Changing a nanobody's interface with CutA

A lone tryptophan near the C-terminus is the most distinctive residue of this site on CutA, a divalent-cation tolerance protein from Thermoplasmata. Nearby are an exposed phenylalanine and helices rich in charged side chains. The binder is a 115-residue nanobody. All structures and outcomes here are computed predictions, with no experimental check.

Target sequence: MGHIIVLCTGSEGEATRIAKTLVEEHFVACANVIDAESFFWWNGHVQEEKEKLLIMKTREDVWDNLRDRIKELHSYELPEIIAVPVKYGLEDYLRWIEDMVGEKWKS

Starting nanobody: QVQLVESGGALVQPGGSLRLSCAASGFTVRDAYTRWYRQAPGKEREWVAGMLKYTGSTSYEDSVKGRFTISRDDARNTVYLQMNSLKPEDTAVYYCNVLDGSTYWGQGTQVTVSS

The predicted pose of the binder on its target:
Amino acid sequence: MGHIIVLCTGSEGEATRIAKTLVEEHFVACANVIDAESFFWWNGHVQEEKEKLLIMKTREDVWDNLRDRIKELHSYELPEIIAVPVKYGLEDYLRWIEDMVGEKWKS
Amino acid sequence: QVQLVESGGALVQPGGSLRLSCAASGFTVRDAYTRWYRQAPGKEREWVAGMLKYTGSTSYEDSVKGRFTISRDDARNTVYLQMNSLKPEDTAVYYCNVLDGSTYWGQGTQVTVSS
Repeated sequence: MGHIIVLCTGSEGEATRIAKTLVEEHFVACANVIDAESFFWWNGHVQEEKEKLLIMKTREDVWDNLRDRIKELHSYELPEIIAVPVKYGLEDYLRWIEDMVGEKWKS
Repeated sequence: QVQLVESGGALVQPGGSLRLSCAASGFTVRDAYTRWYRQAPGKEREWVAGMLKYTGSTSYEDSVKGRFTISRDDARNTVYLQMNSLKPEDTAVYYCNVLDGSTYWGQGTQVTVSS
């Protein structure tokens, strides 16, 4: 069973709403929301934005669904949504992630 | 030409069971994130259950967990919501919903649980 950390940025109110929704709907086990200052190229200029960074923990096999749900919830035209694999984790914590994310459907 | 047609809504007694169906056309239910929502009179629409595309992993709102089961029949391109141990507070219009590139809603089916 693979696990991932998913990173996503948003405005304060939006980040909170997305974090709560994804946990409530069992897409992710945990969502941390922290302050971020973002610098990036957009429309030919370097932008400077104060926003929030969501750090989410979930199973790797829900990535496609999670990406699509975040896009549905997010107002940005091109939201930052990237994932990194969890190489190591406390075994009981990883099991907790599996328990909190939706149950696998069995025929 | 995505269409979702719910059916199976009825009047049932508390403790009863009901199975809702959502027949889909214009897309393959296996390839979409499928959901059930409900809206009680005077309340906002709330998420009830979801089934992930491909894996079919399921999740439920706390008040229905253990009583409701979302499922799908890929051959019939249909999503179901089996509702057991129904309570008066489950009274609502139930909507089928899918996320498949875009978000699509069915017309809803009325479930009434009344003693």

Numbering runs sequentially along each chain, without an antibody scheme. At the start, the binder's CDR2 makes most of the contacts, including Met51 against target Trp105 and Leu52 against target Phe27, while CDR1 and CDR3 reach target Glu72. Each variant changes the incumbent, meaning the best design so far, and is compared with it.

First comes G56M with S57H, and the predicted call is much weaker binding. Binder Gly56 only grazes target Glu103 and Trp105, while Ser57 hydrogen bonds to target Arg59. The variant has no reliable pose, so its contacts are unknown, but two larger side chains may crowd this turn. The starting design stays.

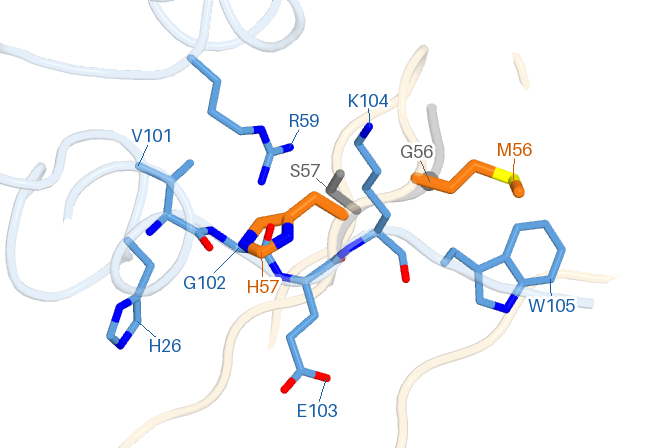
G56M and S57H overlaid on the earlier pose, with old side chains gray, new ones orange, and target residues including Arg59, Glu103 and Trp105 blue. Each close-up shows one of several predicted models, with close polar atoms joined by dashes; the discussion ignores those that don't recur across predictions.

Put simply, L52T with T55R is predicted to make the binder stick far less tightly, and is dropped. Binder Leu52 rests against target Phe27, Val62 and Asn65, whereas Thr55 just brushes Asp61 and Trp105. No dependable pose emerges. Threonine plausibly covers the greasy patch poorly, though the arginine could also be responsible.

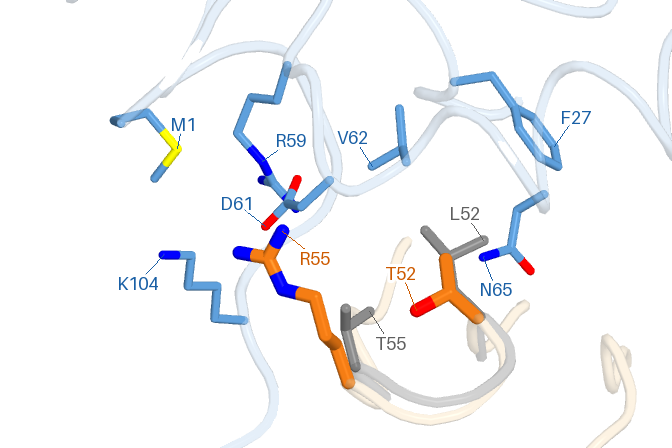
L52T and T55R overlaid on the earlier pose, near target Phe27, Asp61, Val62 and Asn65.

For Y33D with S59D, predicted affinity falls far below the incumbent's. Binder Tyr33 normally leans on target Phe27, and Ser59 touches His26 and hydrogen bonds to the backbone of Glu25. The variant's placement is uncertain, but it removes a ring and brings negative charge toward target Glu24 and Glu25, either of which could hurt.

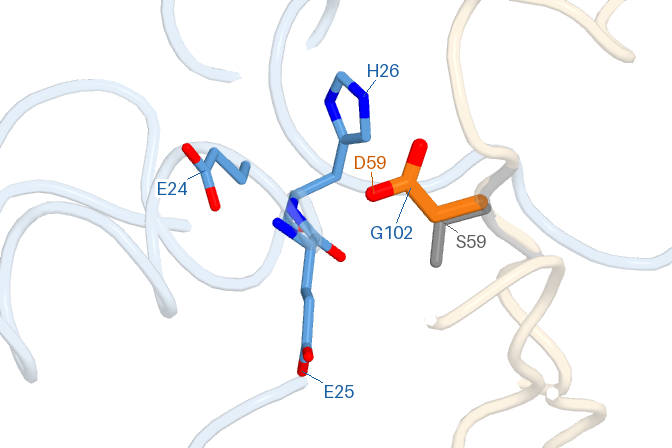
S59D overlaid on the earlier pose, beside target Glu24, Glu25 and His26.

Next is G56E with S57N, where the prediction is a large loss of binding. Asparagine can form hydrogen bonds, but its extra length may not suit binder Ser57's link to target Arg59. The glutamate might also be repelled by target Glu103. The pose is too doubtful to tell.

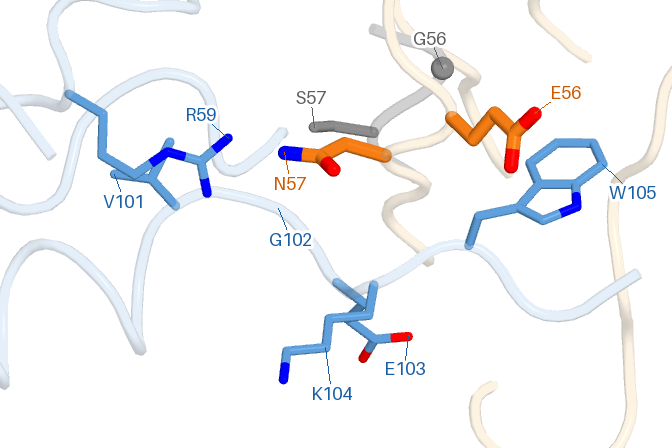
G56E and S57N with target Arg59, Glu103, Lys104 and Trp105.

L52V with T55E should, by the prediction, hold the target much less tightly. Valine keeps binder position 52 hydrophobic but has less reach toward target Phe27 and Val62, and glutamate puts an acid near target Asp61. Both are reasonable suspects, with no trustworthy pose to check them against.

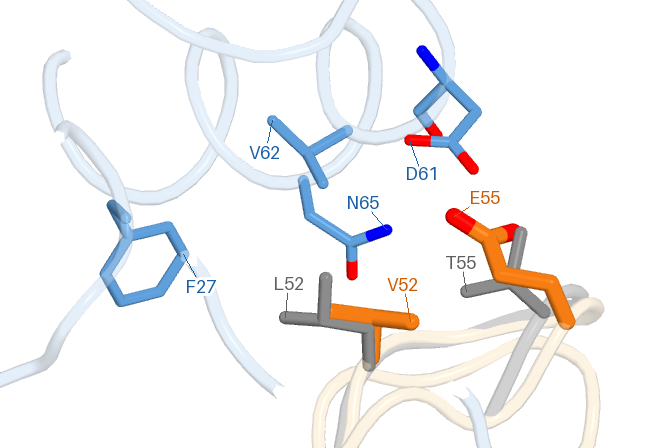
L52V and T55E overlaid on the earlier pose, near target Phe27, Asp61 and Val62.

With L52Y and K53L, the computed affinity drops steeply. In the incumbent, binder Lys53 lies against target Asp64 and Asn65, makes a backbone hydrogen bond with Asn65, and forms a salt bridge with Asp68, despite the like charge of Arg67 nearby. Leucine cannot supply that bridge, and tyrosine brings a hydroxyl to a largely nonpolar patch. The variant finds no convincing pose.

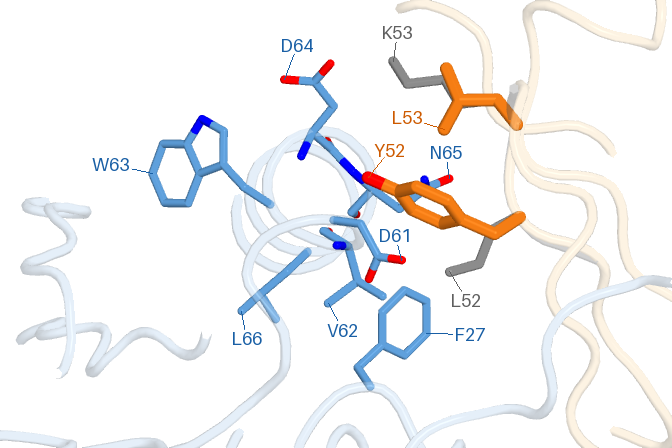
L52Y and K53L overlaid on the earlier pose, near target Phe27, Val62, Asp64 and Asn65.

The call on Y33K with L99F is much weaker predicted binding. Binder Tyr33 covers target Phe27, and Leu99 sits against Asp68 and Glu72. Lysine gives up the aromatic contact, while a rigid phenylalanine may fit the helix less easily than leucine. With the pose unresolved, these remain guesses.

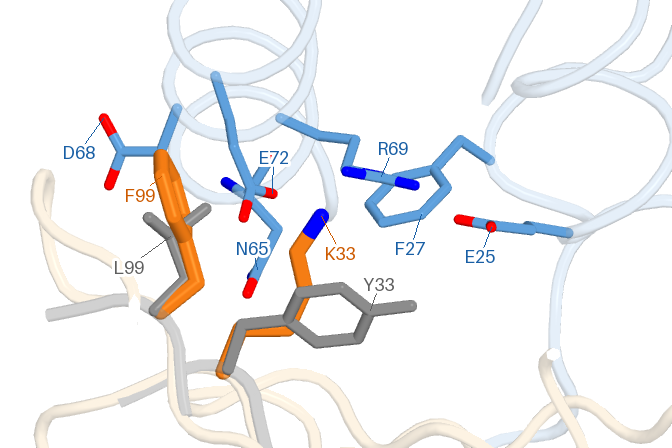
Y33K and L99F overlaid on the earlier pose, near target Phe27, Asp68, Arg69 and Glu72.

R35H with T58H is expected to loosen the binder's grip greatly. Binder Arg35 forms a salt bridge with target Glu72, though it also lies near Arg69, and Thr58 pairs backbone to backbone with target Glu103. Histidine is shorter than arginine and mostly neutral, so the bridge probably goes, but there is no firm pose to confirm it.

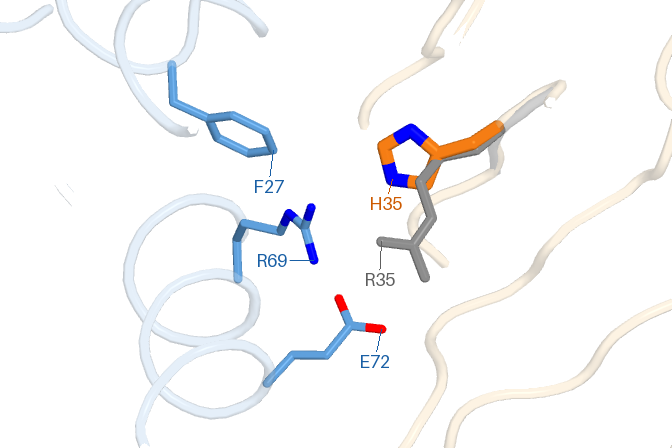
R35H overlaid on the earlier pose, with target Phe27, Arg69 and Glu72.

G56T with S57T brings a decline in predicted affinity, though not a drastic one. Threonine preserves the hydroxyl that binder Ser57 offers target Arg59, which may soften the loss. Two branched side chains could still strain the turn, and the placement is unreliable. The starting design remains the incumbent.

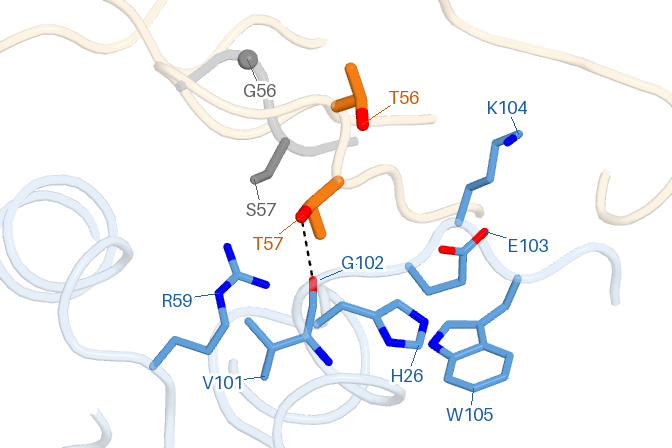
G56T and S57T with target Arg59, Glu103 and Trp105.

For Y33S with Y54L, the predicted verdict is a large reduction in binding. Binder Tyr54 hardly meets target Asp64, whereas Tyr33 has a real contact with Phe27 that serine is probably too small to keep. That makes Y33S the likelier cause, although the changes are not separated and no credible pose results.

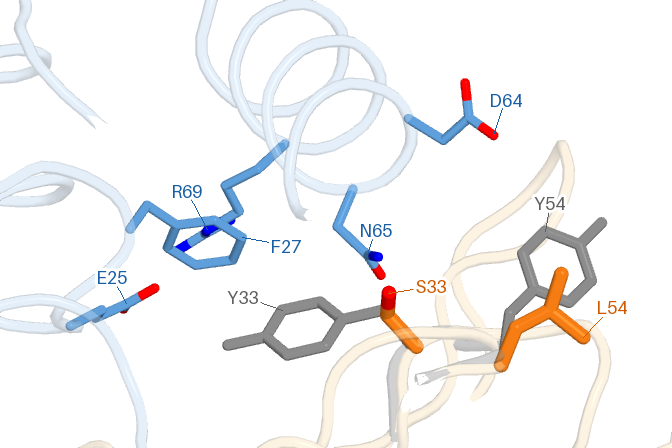
Y33S and Y54L overlaid on the earlier pose, near target Phe27, Asp64 and Asn65.

In plain terms, L52F with T58G is predicted to stick more tightly, and becomes the incumbent. Binder Phe52 meets target Phe27, Val62 and Asn65 just as leucine does, perhaps covering them more fully with its ring. Gly58 keeps the backbone hydrogen bond with target Glu103, which needs no side chain. The gain belongs to the pair, and comes even though binder Ser57 loses its bond to target Arg59.

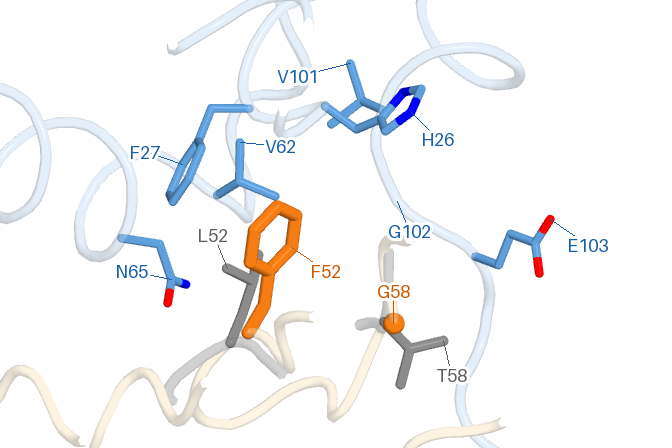
L52F and T58G with target Phe27, Val62, Asn65 and Glu103.

M51F with S57E puts modelled affinity far below that of the new incumbent, and is discarded. In that incumbent, binder Met51 has no consistent target contact and Ser57 lies against target Gly102. Glutamate might seem a good partner for target Arg59, but there may be little room for it, and phenylalanine could disturb the loop itself. The pose is uncertain.

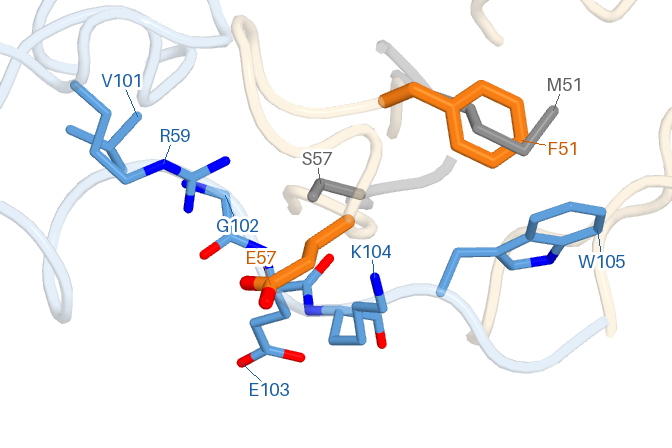
M51F and S57E overlaid on the earlier pose, near target Arg59, Gly102 and Trp105.

The prediction for F52I with T103V is much poorer binding. Isoleucine replaces the binder ring that rests on target Phe27, Val62 and Asn65 with a smaller, branched shape. Valine removes the hydroxyl through which binder Thr103 bonds to target Glu72. Without a settled pose, the blame cannot be divided.

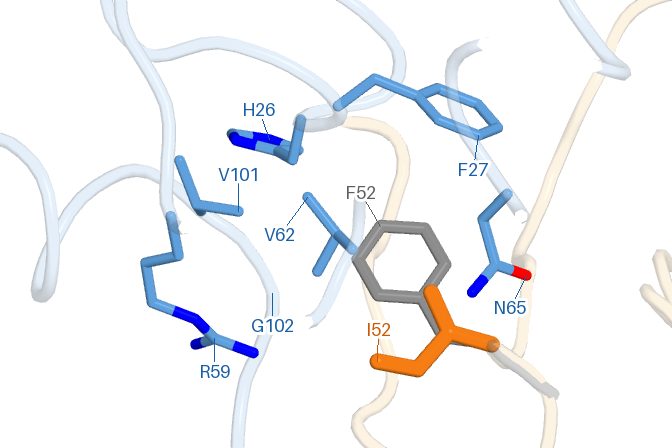
F52I overlaid on the earlier pose, among target Phe27, Val62 and Asn65.

G56N with T103S is expected to bind more tightly, and both changes are carried forward. The changed residues explain little: binder position 56 trades a glancing contact with target Trp105 for one with Glu103, and Ser103 only grazes target Glu72, losing threonine's hydrogen bond. Elsewhere, binder Tyr54 settles against target Asp64 and Ser57 regains its bond to Arg59, so the benefit may come from a shift in how CDR2 sits.

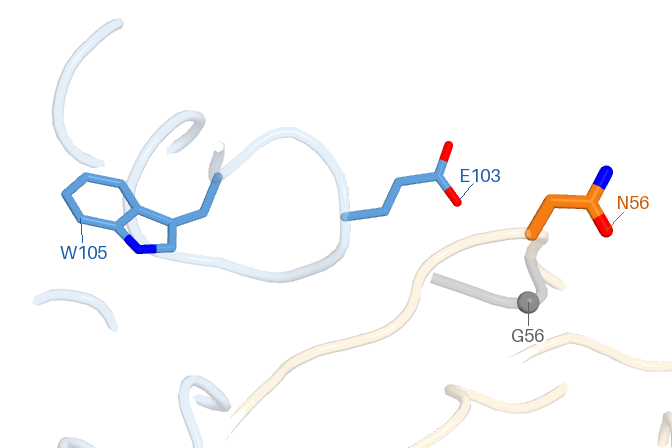
G56N with target Glu103 and Trp105.

With T55N and N56K, predicted affinity declines sharply, so the incumbent stays. Binder Asn55 exchanges threonine's faint contact with target Asp61 for a hydrogen bond to the Glu103 backbone. However, Lys56 finds no lasting partner, and Ser57 lets go of target Arg59. Repulsion from target Lys104 and Lys106 may contribute. A new hydrogen bond evidently does not guarantee a better design.

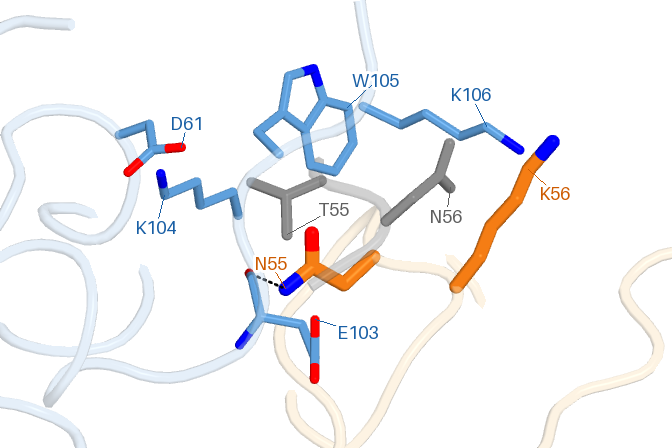
T55N and N56K with target Asp61, Glu103, Lys104, Trp105 and Lys106.

On Y54N with N56D, the predicted call is stronger binding, and this variant takes over as incumbent. Binder Asn54 gives up tyrosine's contact with target Asp64. Asp56, in place of asparagine's light touch on target Glu103, makes backbone hydrogen bonds with Trp105 and lies against Lys106, forming a salt bridge. A short acid seems well matched to this basic tail, though N56D is never tested alone.

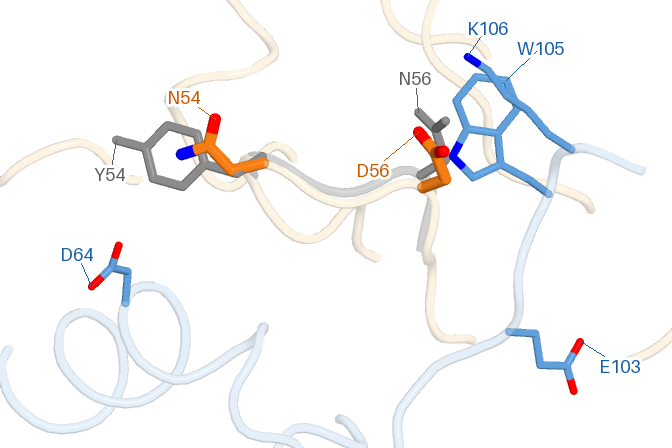
Y54N and N56D with target Asp64, Glu103, Trp105 and Lys106.

F52P with S59K is predicted to stick far less tightly, and is not kept. Binder Phe52 by now touches target Val101 as well as Phe27, Val62 and Asn65, and proline would shrink that surface while constraining the backbone. Lysine may be too long for Ser59's spot against target Glu25 and His26. No reliable pose is found.

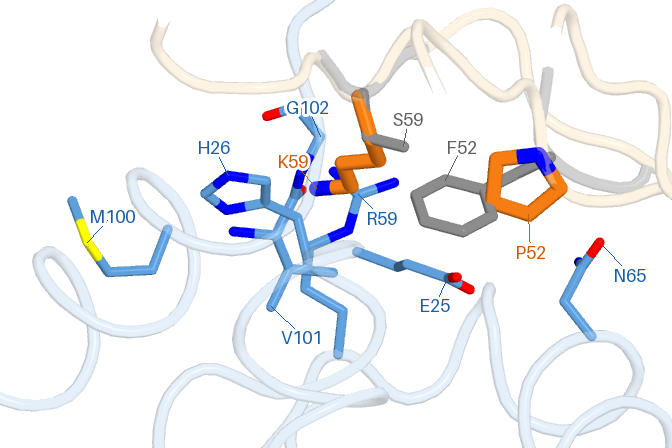
F52P and S59K overlaid on the earlier pose, near target Glu25, His26, Asn65 and Val101.

The best design overall is therefore the Y54N and N56D variant, which differs from the start by L52F, Y54N, G56D, T58G and T103S. Its predicted binding is far better than the starting design's, with moderate confidence in the interface.

Final nanobody: QVQLVESGGALVQPGGSLRLSCAASGFTVRDAYTRWYRQAPGKEREWVAGMFKNTDSGSYEDSVKGRFTISRDDARNTVYLQMNSLKPEDTAVYYCNVLDGSSYWGQGTQVTVSS

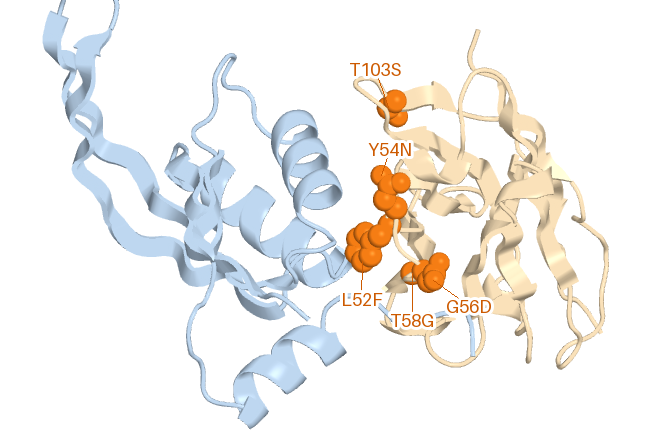
The final complex, with the target pale blue, the binder pale orange and side chains that differ from the start as orange spheres.

Because every variant pairs two changes, what this target wants is partly inference. The predictions favor covering target Phe27 with binder Tyr33 and a sizable hydrophobic residue at 52, preferably phenylalanine. Along the target's tail they favor aspartate at binder position 56 for Trp105 and Lys106, a small serine at 57 for Arg59, and glycine at 58, whose backbone pairs with Glu103. Binder Met51, Ser71 and Arg72 pack around target Trp105, and the framework's Tyr60 and Lys65 also engage target Glu103.

On the helices, the favored design keeps binder Lys53 and Arg35 opposite target Asp68 and Glu72, Leu99 alongside, and Ser59 bonded to the Glu25 backbone. It manages without a ring at binder position 54 or a hydrogen bond from 103. The changes to avoid, judging by the company they keep, are smaller side chains at binder position 52, loss of the ring at 33, lysine or other long side chains at 56, anything larger than serine at 57, and either charge at 59.